Shaping a minibinder for a Streptomyces NTF2 family protein

The surface covered by this minibinder takes in strands, a helical flank and the C-terminal tail of its target, a nuclear transport factor 2 family protein from Streptomyces. Every structure and outcome here is a prediction, with no measured affinity behind it.

Target sequence: MTSDLPDSSELRAALDQRAVTDAISRMFHSFDAHDHSEETAARFLTENVRVTTPVGTAEGLAEVTRLNAEALGRFAGTQHQATDVLVELAPDGATATAAWNALMTHVHHDSTLRQRGPGADPLFVVGGRWHCELVRTAHGWRFHTLTVERVWSRGEPPTLG

Starting binder, 94 residues: MFKFSKEQLEEGLSQISEQLSDEEWEELFKNGTLSRKERFRRLIKAYYEAKDAGEKPTISDYRRFLAADDDDDDDDDDDDDDDDLGIFLFLLWI

Structure prediction before any mutation:
């Protein structure tokens, strides 16, 4: 054997897989820290990001961050967990796809629970699957598309006001 | 027609969400020119019309309410309260 050690392209691929996996975790952590500023989102998302659910697509950094802030802010707390991450690096070295299972737990405000009365479930939980495309930028990997599908959910959505 | 109370919207959201698969949501939202807010309002109308008759809507009922040609029911100039409805549709997935 001429070498038992990975060559530079194999090492770069391993580092890229790690970086994409880290980006997923950091994005979910930002949701739960409730840091929905565009500055923070730009560390994970391209300016022209598209987030697609069955009911439509949110486009652009400003729209996506506003929707996340308004939606997730209706809960007292959230916990987004990503598992079973699969990453595929494209041969061009500049793009990747990833997919993962997501467990997305939302904890209702006390005011919501008082409004609903005794026995109300404090949790709204969604089990879903996320798919994404990422691009390499000068500043690291960024999500360019995100697609979310629901497998199951449990509990009541938040109140409207 | 109609304005729904916040409680009615919340019940409708919960019941329709429990009834529809992602494939059905996608079908109901991919065609036509209606906003997400107006589509959801029409699904709520279908839900309550069926409930008043002691029934649940079928997917055909939902399609019929989305296809209805009645532009004077609602005007999308509305403010904050109705914008929350579109945000809640994203909540079902995040």
């Amino acid at each position: 054997m001429t070498s038992d050690l990975p060559d530079s392209s194999e090492l770069r691929a391993a580092l890229d897989q790690r970086a994409v996996t880290d980006a997923i975790s950091r994005m979910f952590h930002s949701f739960d820290a409730h840091d929905h500023s565009e500055e923070t989102a730009a560390r994970f998302l391209t300016e022209n990001v598209r987030v697609t659910t069955p009911v439509g697509t949110a486009e652009g950094l400003a729209e996506v961050t506003r929707l996340n802030a308004e939606a997730l802010g209706r809960f007292a707390g959230t916990q987004h967990q990503a598992t079973d991450v699969l990453v595929e690096l494209a041969p061009d070295g500049a793009t990747a796809t990833a997919a993962w299972n997501a467990l997305m737990t939302h904890v209702h405000h006390d005011s919501t629970l008082r409004q609903r009365g005794p026995g109300a479930d404090p949790l709204f939980v969604v089990g879903g699957r996320w798919h994404c495309e990422l691009v390499r930028t000068a500043h690291g990997w960024r999500f360019h598309t995100l697609t979310v599908e629901r497998v199951w959910s449990r509990g009541e959505p938040p109140t409207l006001g | 027609m109609f304005k729904f109370s916040k409680e009615q919207l919340e019940e409708g959201l919960s019941q329709i969400s429990e009834q529809l698969s992602d494939e059905e949501w996608e079908e109901l939202f991919k065609n036509g020119t209606l906003s997400r807010k107006e589509r959801f309002r029409r699904l709520i109308k279908a839900y309550y019309e069926a409930k008043d008759a002691g029934e649940k809507p079928t997917i055909s009922d939902y399609r019929r309410f989305l296809a209805a040609d009645d532009d004077d029911d609602d005007d999308d100039d509305d403010d904050d309260d109705d914008d929350d409805l579109g945000i809640f549709l994203f909540l079902l997935w995040i």

Each mutant is built on and compared with the template, the best design so far.

What does E10L+F88L do to the starting binder? It comes out behind in the prediction. In the binder's first helix, E10 hydrogen-bonds to the backbone of target L160, which leucine's side chain cannot do. In the last helix, F88 rests against target P158 and L160, whereas L88 only grazes target R74. Both edits loosen contact with the tail, and neither is kept.

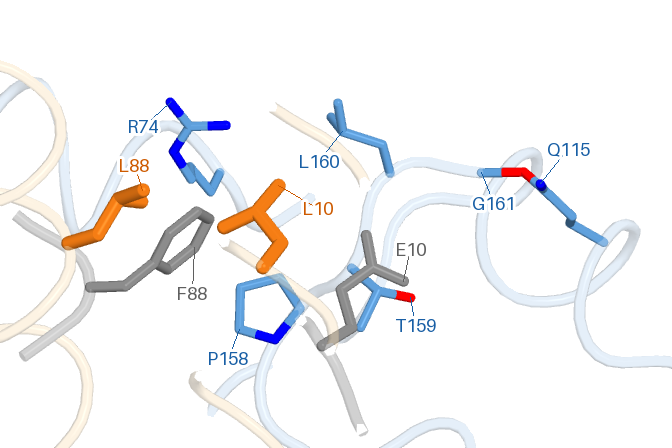
E10L+F88L near target R74, P158, T159 and L160, with old side chains gray, new ones orange and target residues blue. Here and below, any dashes link polar atoms that lie close in one sampled model; the text counts only contacts that most of the models share.

How does S17Y+D22N+L91G fare? It outperforms the template in silico. Y17, in the first helix, trades serine's side-chain hydrogen bond to target R150 for packing against R150 and F124. N22, in the second helix, gives up a salt bridge to R150 but keeps the bond to its backbone and reaches target E149, where a neutral amide may suit better than an acid. G91 sheds leucine's packing with target A71, F75 and P158. No edit can be credited alone, and all three enter the template.

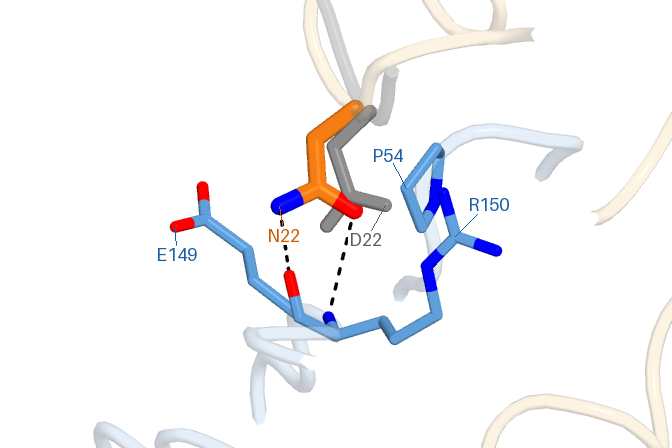
D22N beside target P54, E149 and R150.

What about K6I+S14N, both in the first helix? It scores far below the template, and the model cannot place the binder reliably. In the template, K6 touches target L160 and bonds to the G161 backbone, while S14 bonds to target E156 beside P157. Disturbing these tail contacts may be the cause.

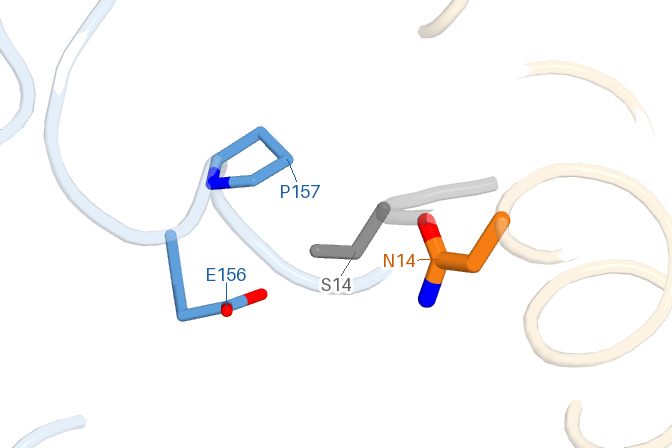
S14N with target E156 and P157.

Can the binder trim three aromatics with F29L+F90L+W93F? The change is predicted to be tolerated. L29, in the second helix, still meets target V55. In the last helix, L90 and F93 reach fewer residues but still cover target T53 and V55. Retaining hydrophobic cover there seems sufficient, but with no gain the template stands.

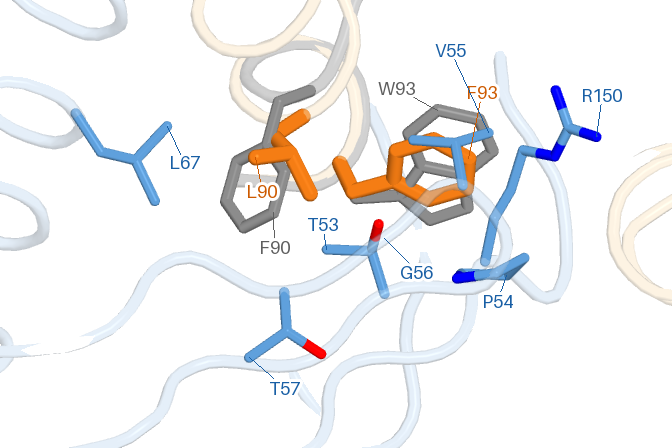
F90L+W93F around target T53, P54, V55, L67 and R150.

Does E26R+F88Y make a difference? It is predicted to improve binding. E26, in the second helix, hardly reaches target P54, while arginine lies against it and forms a salt bridge with target E149. Y88 keeps the ring against target R74, P158 and L160 and adds a hydrogen bond to the P158 backbone. Either new polar contact could contribute, and both edits are carried forward.

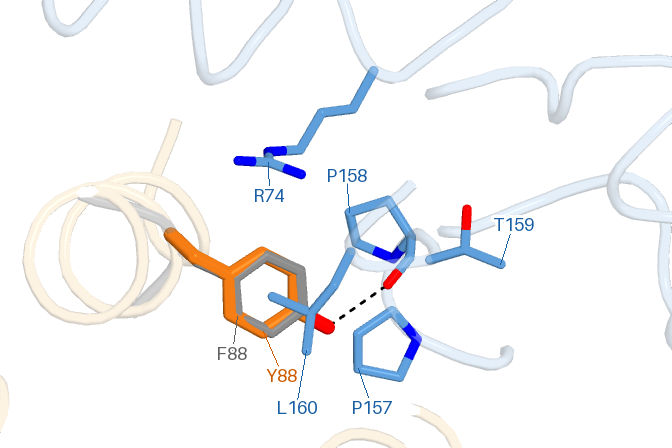
F88Y among target R74, P158 and L160.

Where does N22W+L89R+L92M land? It comes out far behind, with no dependable predicted arrangement. Tryptophan replaces the amide that bonds to the target's R150 backbone, and arginine puts a charge where binder L89 meets the nonpolar target V55. Either could be disruptive, while L92 has only faint contacts to lose.

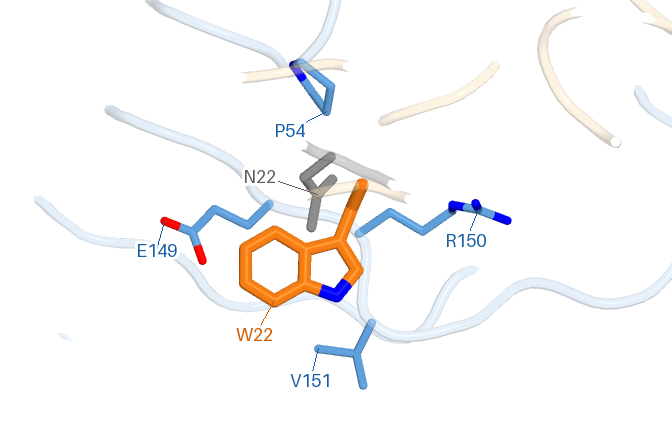
N22W near target P54, E149 and R150.

How is L9F+S14T+F90V received? It underperforms in silico. F9, in the first helix, touches target L160 as leucine does. T14 stays by target P157 but loses the bond to E156, and V90 no longer reaches target V51, T57 or A58. Valine may be too short here, though the blame cannot be separated.

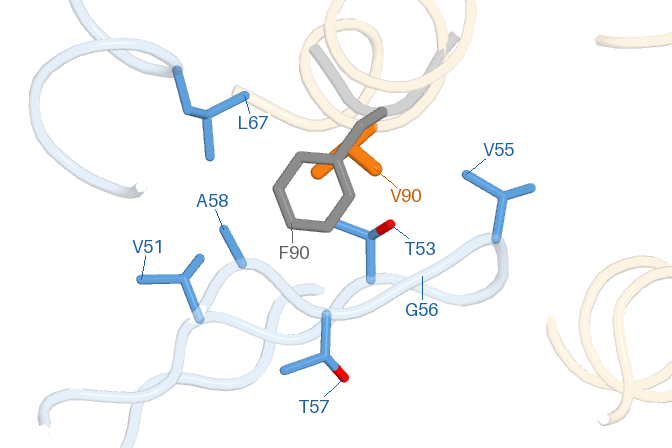
F90V against target V51, T53, V55, A58 and L67.

What follows from E7A+F90L+I94L? The mutant scores level with the template, which stays. Binder E7 only brushes target Q115, so alanine forfeits little. L90 retains most of phenylalanine's contacts. The terminal L94 adds packing with target L67, A71 and W130 and keeps the backbone bonds to H80 and H106, yet the extra contact brings no net gain.

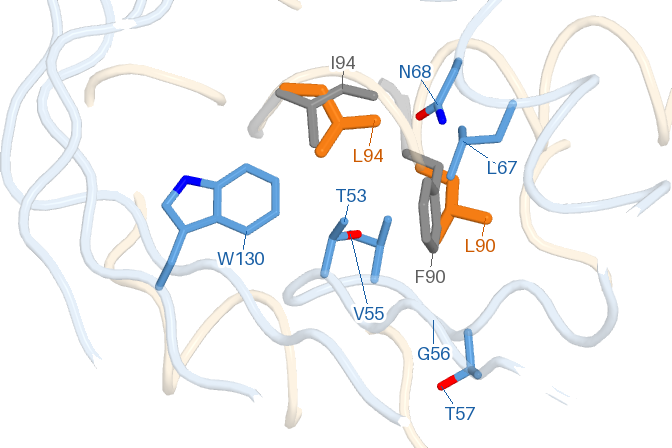
F90L+I94L with target T53, V55, L67 and W130.

And E18L+W93F? The pair is predicted to impair binding. Position 18, in the first helix, only skims the target with either side chain. F93 loses target E149 but holds T53, P54, V55 and R150. Since W93F was tolerated earlier in other company, suspicion leans toward E18L, though the contacts give no clear explanation.

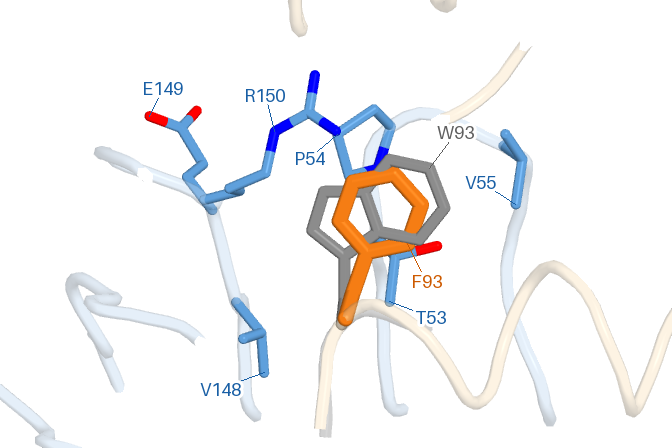
W93F beside target T53, P54, V55, E149 and R150.

What happens with Y17F+L20I+L92W? It scores below the template. Lacking the hydroxyl, F17 stays on target R150 but loses F124. I20, in the loop after the first helix, keeps its backbone bond to R150. W92 settles against target P157 and P158, while binder L85 and L89 lose their contacts with L160 and V55. The larger ring may displace its neighbours.

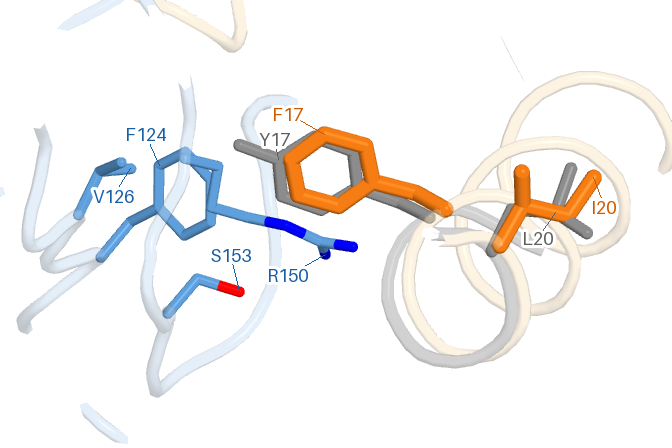
Y17F+L20I near target F124 and R150.

How does F90I+W93F compare? It is predicted to be tolerated, without displacing the template. I90 gives up target V51 and A58, and F93 gives up E149, but together they still cover T53 through T57, L67 and R150. Both positions seem to accept somewhat smaller hydrophobic side chains.

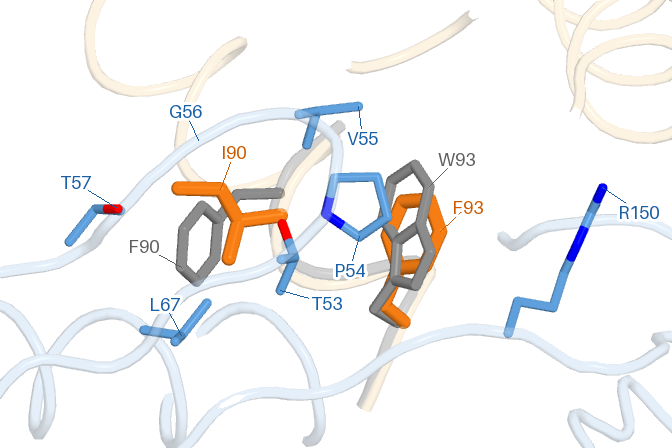
F90I+W93F over target T53, P54, V55, L67 and R150.

What comes of Y17M+F29V? It underperforms by a wide margin in silico. M17 loses target F124 and the backbone bond to R150, and V29 loses target V55, only grazing P54. A flexible chain may be a poor substitute for the ring at 17, and valine may lack the reach that leucine has at 29.

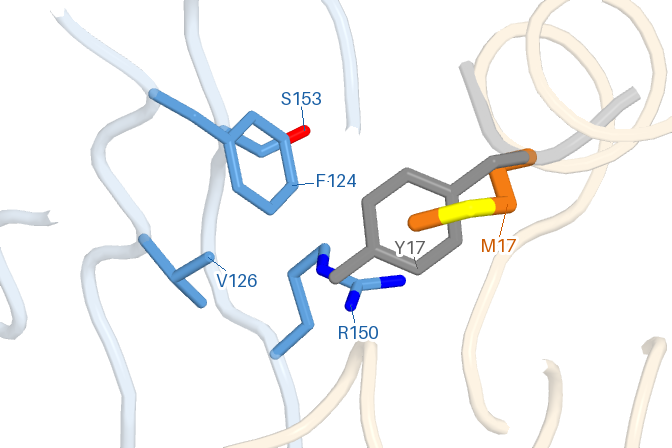
Y17M with target F124 and R150.

Does Y17E+S21D+R26W shift the outcome? It is predicted to be severely damaging, leaving the binder's position uncertain. The edits remove the ring against target F124 and R150 and the salt bridge to E149, and add an acid to the binder's loop. Opposite charge near R150 apparently does not compensate.

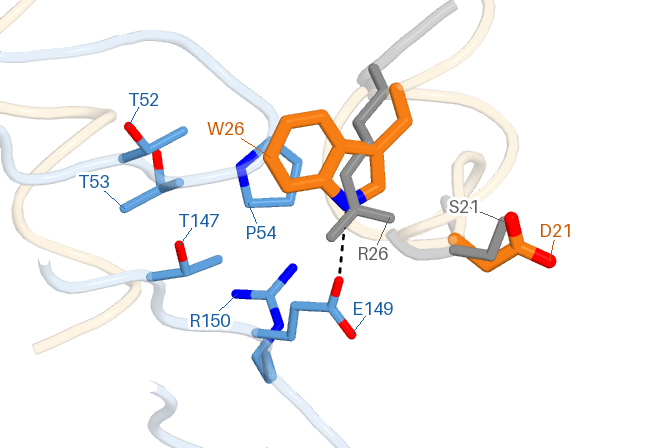
R26W+S21D near target P54, E149 and R150.

What is the effect of L20Y+Y88L? The mutant comes out far behind in the prediction. Y20 keeps the backbone bond to target R150 and gains no packing. L88 still touches target P158 and L160 but loses R74 and the bond to the P158 backbone. Both mutants with leucine at 88 fall behind, suggesting a preference for a ring, although neither isolates the edit.

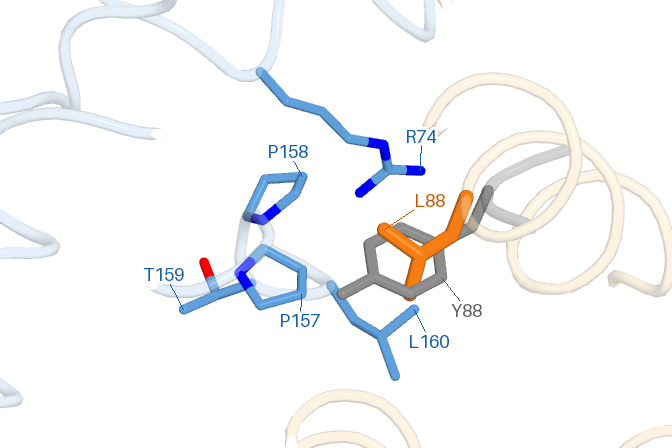
Y88L among target R74, P158 and L160.

How about N22M+R26I+D84N? It is predicted to impair binding. M22 packs well but loses the bond to the target's R150 backbone, and I26 loses the salt bridge to E149. In the last helix, N84 removes a charge close to the like-charged target E70 and bonds to R74. That relief seems insufficient to offset the polar losses.

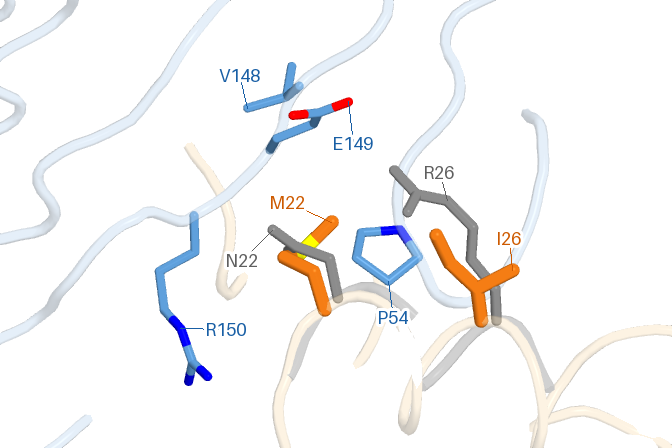
N22M+R26I beside target P54, E149 and R150.

What does I87T+F90L bring? It scores about even with the template and is not adopted. T87, in the last helix, touches target L67 and E70 just as isoleucine does, so this site appears to accept some polarity. L90 again preserves most of the packing and adds a backbone bond to target T53.

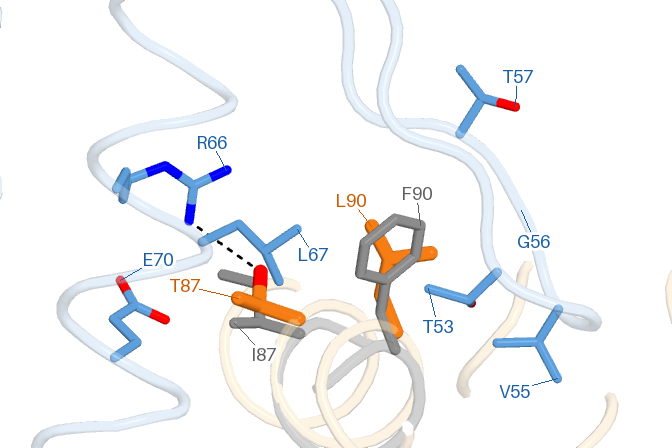
F90L+I87T near target T53, V55, L67 and E70.

The best design overall carries S17Y+D22N+E26R+F88Y+L91G. It scores far above the starting binder, and its interface is predicted with confidence.

Final binder: MFKFSKEQLEEGLSQIYEQLSNEEWRELFKNGTLSRKERFRRLIKAYYEAKDAGEKPTISDYRRFLAADDDDDDDDDDDDDDDDLGIYLFGLWI

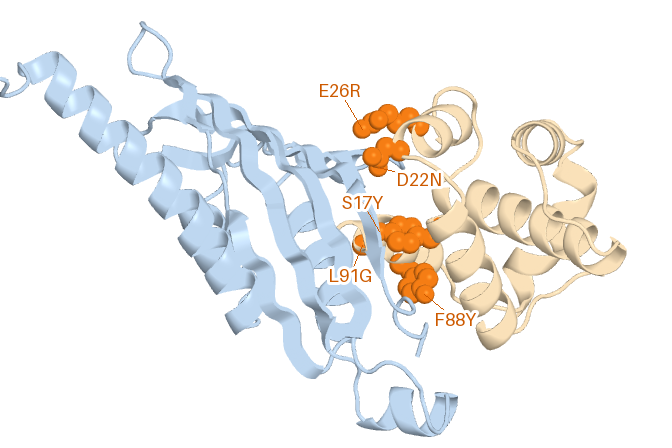
The final complex, with the target pale blue, the binder pale orange and side chains that differ from the start as orange spheres.

For this target, the predictions favor tyrosine at binder position 17, against target F124 and R150, and at 88, where it can both pack and hydrogen-bond on the tail. They favor asparagine at 22 for the target's R150 backbone and arginine at 26 for its E149. Along the tail, the best design keeps binder K6, E10 and S14, and it ends with backbone bonds from position 94 to target H80 and H106.

The target's patch around T53, P54 and V55 appears to want hydrophobic cover from binder positions 25, 29, 89, 90 and 93, with latitude: leucine serves at 29, leucine or isoleucine at 90, and phenylalanine can serve at 93. Because edits always came in groups, the cautions are inferences. The predictions argue against valine at 29 or 90, leucine at 88, a charge at 89, replacing Y17 or S14, and exchanging the polar side chains at 22 and 26 for hydrophobic ones.